A single tyrosine, the only one in the chain, sits in a helical stretch near the C-terminus of the target, an Sm domain-containing protein from Debaryomycetaceae. The binder is a 120-residue nanobody, and both chains are numbered sequentially, with no antibody numbering scheme. All structures and binding effects described here come from computation rather than measurement.

Target sequence: MTPEALIGTNVKIALKDNRVLDGVITVVDPFGNILLSNVWESSNDKIDPETLHTRELGLVSVPRNTIDEVFMDKRSYEQCNI

Starting nanobody: QVQLQESGGGLVQPGGSLRLSCAASGSGFSEYNVGWYRQAPGKQREQVATIKSSGGTEYADSVKGRFTISRDNAKNTVYLQMNSLKPEDTAVYYCNAVRFAGDDVAIFSWGQGTQVTVSS

The predicted pose of the binder on its target:
Amino acid sequence: MTPEALIGTNVKIALKDNRVLDGVITVVDPFGNILLSNVWESSNDKIDPETLHTRELGLVSVPRNTIDEVFMDKRSYEQCNI
Amino acid sequence: QVQLQESGGGLVQPGGSLRLSCAASGSGFSEYNVGWYRQAPGKQREQVATIKSSGGTEYADSVKGRFTISRDNAKNTVYLQMNSLKPEDTAVYYCNAVRFAGDDVAIFSWGQGTQVTVSS
């Protein structure tokens, strides 16, 4: 479900490299690649001095094969449907 | 989380049958509700059939009586048996999986799709 129904929803995308992208889905292509807007990136590594907890990225293209999990508010998911 | 791969699509004549598979890798598959969706060129995606982690099923009216969804948690696979196929069933078929973390958060994955073409 590549799911044009998700366009306009706010999601958090956990990436396979453990970053989390918080943003709004703007485009979903037929292969499941996602364009996110208003993106903030965060990392859970509080000990690594090279890693920031949160930074603004703006517009981000997210290849499907980099995605670990996609999270959204349950009510929003139910409104998009399925 | 789970990763999904569809298979079983192809070309079939009207009245024929196909069985689609949605194979999952990863952990926790038995906790997921799984659905089959389809999208024809130029049309909106529509729900075809869903099966809950509890085993409950729902079907779109357009496929009731012709399609059957089932799951095999030992094989981490959900099937869509499609009988009495019609040209209007031609589409790319996608599976997706969703589970809920408590009352507030949905966690979901989707496959890349498999083409079904019903044509003489």
């Amino acid at each position: 479900m590549t799911p044009e129904a998700l366009i306009g929803t706010n999601v958090k995308i956990a990436l396979k490299d453990n970053r989390v992208l918080d943003g709004v889905i703007t485009v979903v292509d037929p292969f499941g690649n996602i364009l996110l807007s208003n993106v903030w990136e965060s990392s859970n590594d509080k000990i690594d001095p090279e890693t920031l907890h949160t930074r603004e990225l703006g517009l981000v293209s997210v290849p499907r094969n980099t995605i670990d999990e996609v999270f959204m508010d349950k009510r929003s998911y139910e409104q998009c449907n399925i | 989380q789970v990763q999904l791969q569809e298979s079983g699509g192809g070309l079939v004549q009207p009245g024929g049958s196909l069985r689609l598979s949605c194979a999952a890798s990863g952990s926790g598959f038995s906790e997921y509700n799984v659905g089959w969706y389809r999208q024809a060129p130029g049309k909106q995606r529509e729900q075809v059939a869903t099966i809950k982690s509890s085993g409950g099923t729902e079907y779109a009216d357009s496929v009731k009586g012709r399609f059957t969804i089932s799951r095999d948690n030992a094989k981490n696979t959900v099937y869509l048996q499609m009988n009495s196929l019609k040209p209007e069933d031609t589409a790319v078929y996608y599976c997706n999986a969703v589970r809920f973390a408590g009352d507030d958060v949905a966690i979901f994955s989707w496959g890349q799709g498999t083409q079904v073409t019903v044509s003489s």

The starting design, which is the current lead at the outset, has no reliably predicted position on the target. The first trial, N96M/F108M, therefore alters two CDR3 residues with no assignable contacts. Given these substitutions, the variant is expected to roughly equal the lead in binding. Its placement remains uncertain, and it is not kept.

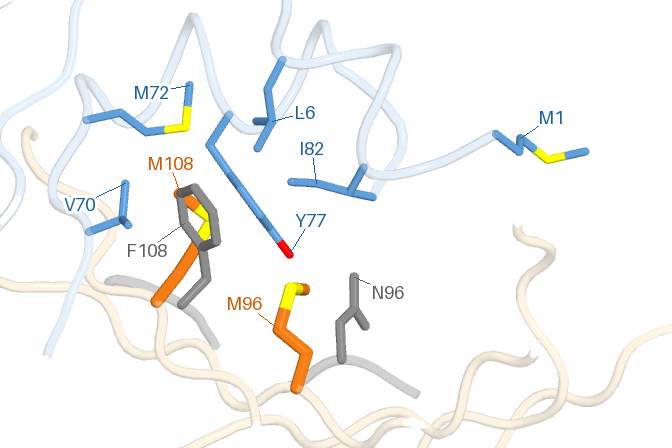
N96M/F108M near target Met1, Leu6, Val70, Met72 and Tyr77, with old side chains in gray, new ones in orange and target residues in blue. Each close-up shows one of several predicted models, with close polar atoms joined by dashes; the text follows the consensus of the predictions, so the two can differ.

F108D puts a carboxylate in place of the same phenylalanine. With it applied, predicted binding is about maintained. Neither design docks convincingly, so the tie says little about the position, and the lead stays.

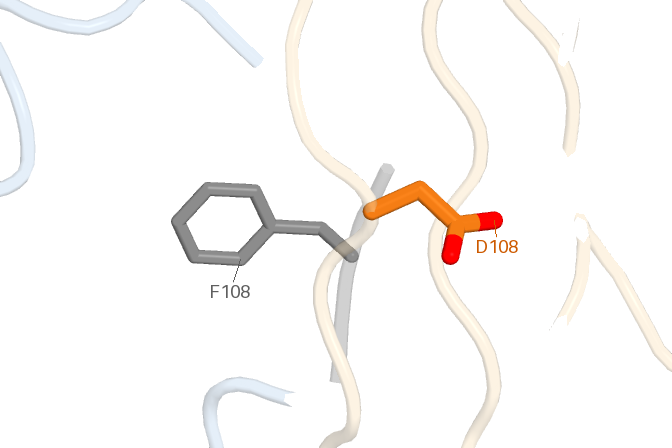
F108D, with the old binder laid onto the new pose and no target residue close enough to draw.

I107D introduces that charge one position earlier, at an isoleucine whose partners are also undefined. Modelled binding deteriorates, and the substitution is dropped. Losing a hydrophobic side chain may be the cost, but there is no dependable pose to confirm it.

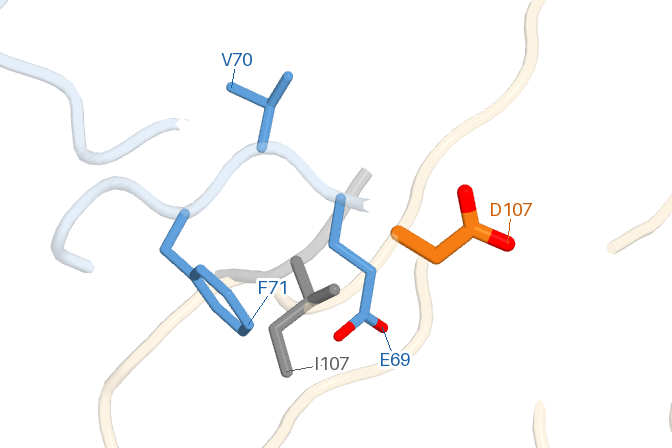
I107D beside target Glu69, Val70 and Phe71.

R99W exchanges a CDR3 arginine, again without known contacts, for a large neutral ring. The prediction is that this binder holds the target less avidly. It too lacks a settled placement and is discarded.

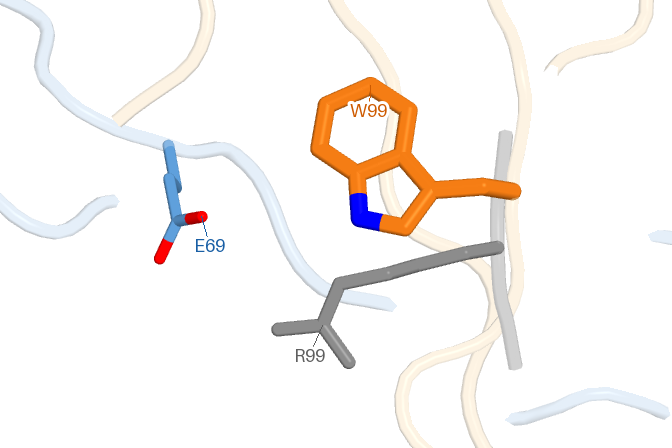
R99W beside target Glu69.

V98Q/R99H changes that arginine together with the equally unplaced valine before it. The computed verdict is probably a worse binder, and the starting design remains the lead. No contacts explain the result, although this variant shares with R99W the loss of a dependable positive charge.

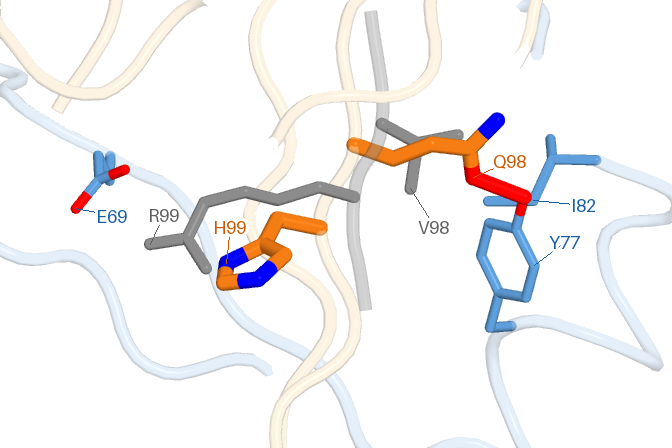
V98Q/R99H near target Glu69, Tyr77 and Ile82.

Y32V/V105I shrinks a CDR1 residue and slightly enlarges one in CDR3, neither with established partners. For this variant, the predicted strength of binding grows, and it becomes the current lead. A defined pose now emerges, with binder Ile105 against Phe71 on a target strand and binder Val32 making no consistent contact. The added hydrophobic bulk may help, but removing the tyrosine could matter as much.

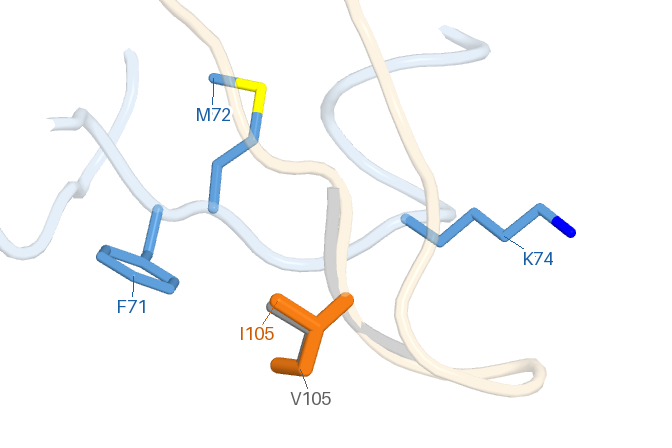
V105I beside target Phe71, Met72 and Lys74.

F100Y/I107T acts on two contacts in this pose: binder Phe100 rests on the target's helical Lys74 and Tyr77, and Ile107 on its strand residues Glu69 and Phe71. The variant is expected to fall far short of the lead. It can no longer be placed with confidence and is set aside. Both substitutions add a hydroxyl, and this trial alone cannot apportion the damage.

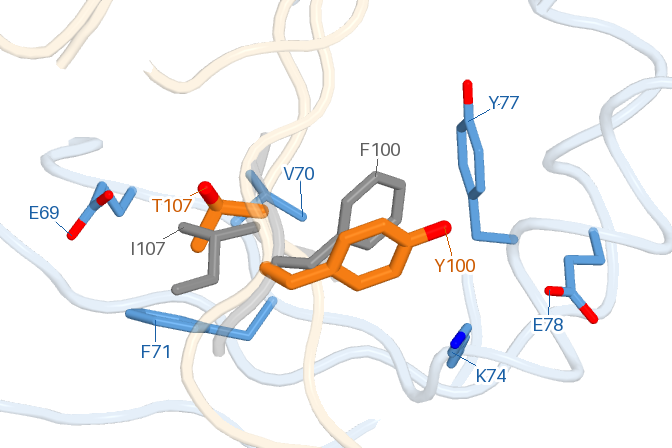
F100Y/I107T near target Glu69, Phe71, Lys74 and Tyr77.

I105T makes the residue lying against target Phe71 smaller and more polar. With it applied, predicted binding is enhanced, and the variant takes the lead. Thr105 still touches Phe71, while in the binder's framework Tyr94 gains packing on target Arg64 and Gln47 loses its packing on target Met1. Threonine may suit a partly exposed position, keeping a methyl for the ring and offering a hydroxyl to water.

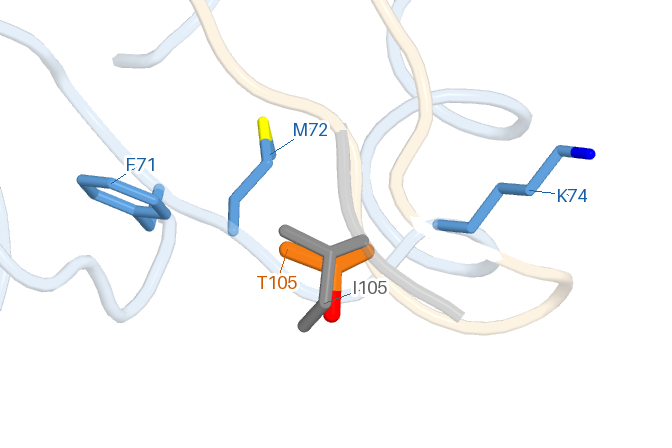
I105T beside target Phe71, Met72 and Lys74.

S54G removes a CDR2 side chain that has no persistent contact with the target. Modelled binding remains comparable, and the lead is unchanged. The glycine makes no lasting contact either, as befits a position outside the interface.

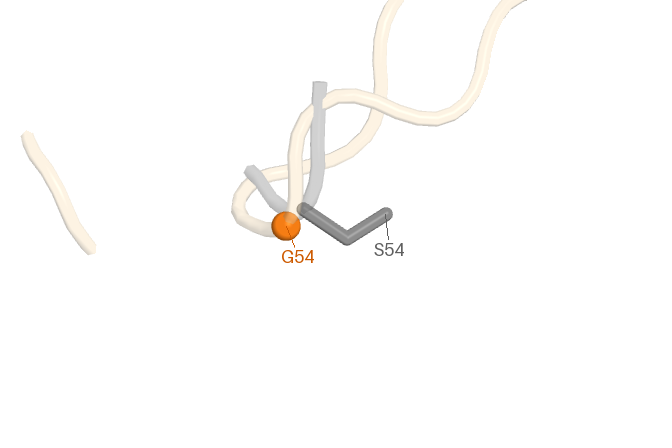
S54G, with no target residue close enough to draw.

V98A/A106S alters two binder residues that both lie against target Tyr77; Ala106 also forms a main-chain hydrogen bond with target Met72. The binder is predicted to hold the target far less avidly, and the pair is rejected. The pose becomes uncertain. Trimming one nonpolar neighbour of the tyrosine and making the other polar plausibly spoils its seat, though either change might suffice.

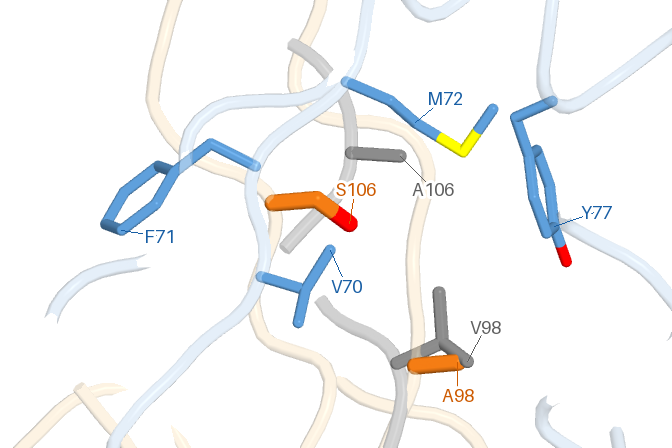
V98A/A106S, laid onto the earlier design's pose, near target Val70, Phe71, Met72 and Tyr77.

R99P replaces the arginine that, in the current lead, forms a salt bridge with target Glu69. The computation points to a much worse binder, which is not retained. No reliable pose survives. Proline constrains the backbone, but tryptophan and histidine (the latter in a pair) also fared poorly here, suggesting that the charge matters.

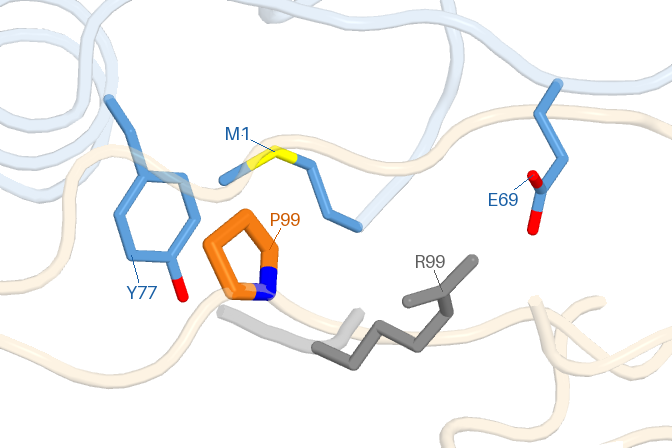
R99P, laid onto the earlier design's pose, near target Met1, Glu69 and Tyr77.

F100L/F108M removes two aromatic rings. Binder Phe100 contacts target Lys74 and Tyr77, while Phe108 lies among target Met1, Val70, Met72 and Tyr77 and pairs its backbone with Val70. Predicted binding strength shrinks sharply, so the lead stands. Leu100 keeps both partners, and Met108 keeps only Met1 and Val70. In the framework, Tyr37 shifts from target Pro3 to Met1, and Arg45 loses its packing and salt bridge with target Glu4. Aliphatic chains may fill this surface less well than rings, although the two effects cannot be separated.

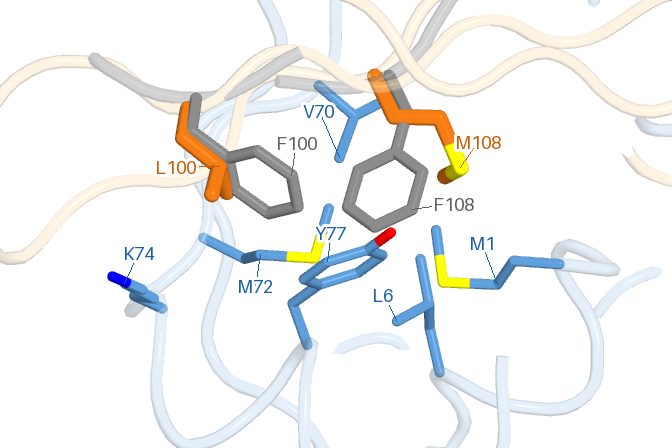
F100L/F108M near target Met1, Val70, Met72, Lys74 and Tyr77.

N96W/F100Y enlarges an asparagine that only grazes target Met1 and adds a hydroxyl to the ring on target Lys74 and Tyr77. Given this pair, the variant is expected to surpass the lead, and it is carried forward. Trp96 packs against Met1 and hydrogen-bonds to its backbone, while Tyr100 preserves the earlier contacts. The indole's broader reach is a plausible source of the gain, but neither substitution is tested alone.

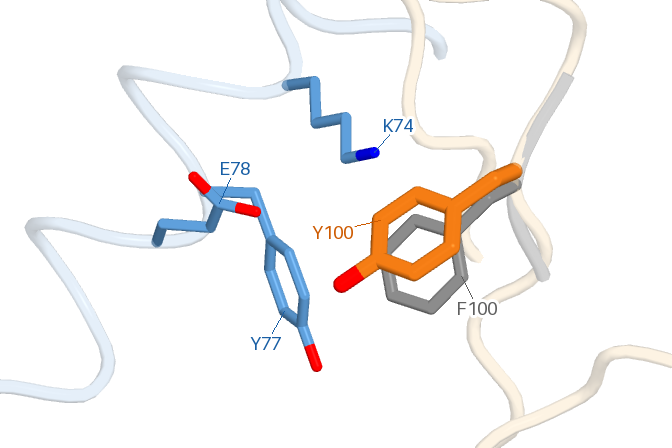
F100Y beside target Lys74, Tyr77 and Glu78.

I107L/S109Y reshapes the residue on target Glu69 and Phe71 and enlarges a serine that scarcely reaches Glu69. With both applied, predicted binding is greatly reduced, and neither is adopted. The model loses its defined pose. Leucine lacks the β-branch that favors an extended backbone, and tyrosine may crowd the strand; either could be responsible.

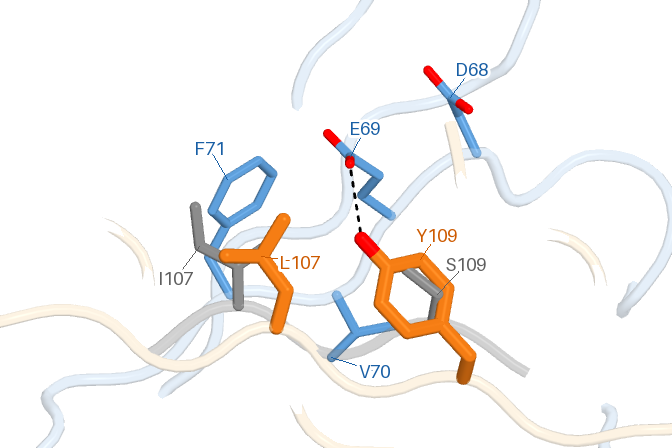
I107L/S109Y near target Asp68, Glu69, Val70 and Phe71.

I107T, now on its own, changes the same isoleucine on target Glu69 and Phe71. Modelled binding deteriorates markedly, and the isoleucine stays. Thr107 retains both partners and even hydrogen-bonds to Glu69, and binder Phe108 reaches target Pro3. However, binder Val2 loses a backbone hydrogen bond to Glu69, and Trp110 loses target Leu6. The new polar bond apparently cannot replace isoleucine's nonpolar bulk, which could also explain the fate of F100Y/I107T.

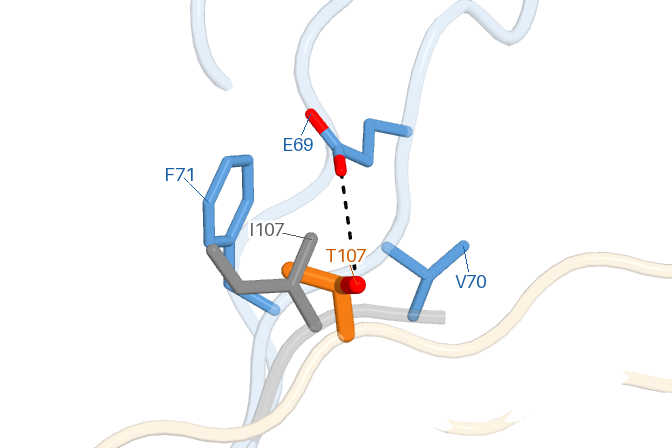
I107T beside target Glu69, Val70 and Phe71.

F108Y adds a hydroxyl to the ring now surrounded by target Met1, Leu6, Val70, Met72 and Tyr77. The binder is predicted to hold the target more avidly, and this variant becomes the lead. Tyr108 hydrogen-bonds to the backbone of Met1 and gains Pro3, keeping Met1, Leu6 and the main-chain pairing with Val70 but leaving Met72 and Tyr77. Binder Trp96 gives up its own hydrogen bond to Met1, and Trp110 its contact with Leu6. Tyrosine probably succeeds by retaining aromatic packing while anchoring the target's N-terminus.

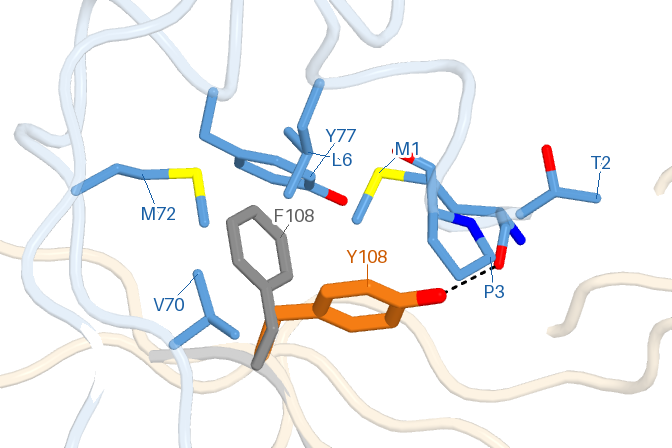
F108Y among target Met1, Pro3, Leu6, Val70, Met72 and Tyr77.

The best design overall thus carries Y32V/N96W/F100Y/V105T/F108Y. It has a confidently modelled interface and is predicted to bind far better than the starting nanobody.

Final sequence: QVQLQESGGGLVQPGGSLRLSCAASGSGFSEVNVGWYRQAPGKQREQVATIKSSGGTEYADSVKGRFTISRDNAKNTVYLQMNSLKPEDTAVYYCWAVRYAGDDTAIYSWGQGTQVTVSS

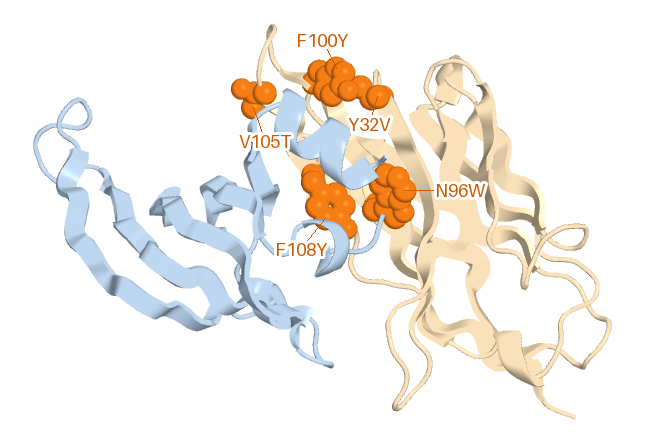
The final complex, with the target in pale blue, the binder in pale orange and side chains that differ from the start as orange spheres.

For this target, the predictions favor a CDR3 that runs along the strand from Glu69 to Met72, with binder residues 104, 106 and 108 making main-chain hydrogen bonds to target Lys74, Met72 and Val70. On the side chains, they favor arginine at 99 opposite Glu69, isoleucine at 107 over Glu69 and Phe71, and threonine over isoleucine at 105. Target Tyr77 appears best served by nonpolar Val98 and Ala106 with an aromatic ring at 100, and the target's N-terminus by tyrosine at 108, accompanied by tryptophan at 96. The framework contributes too, notably binder Arg45 with target Glu4 and Tyr94 with target Arg64, whereas position 54 seems indifferent to losing its side chain. The predictions disfavor removing the charge at 99, making 107 polar, and the paired changes that erode the packing around Tyr77, strip both rings from 100 and 108, or combine leucine at 107 with tyrosine at 109.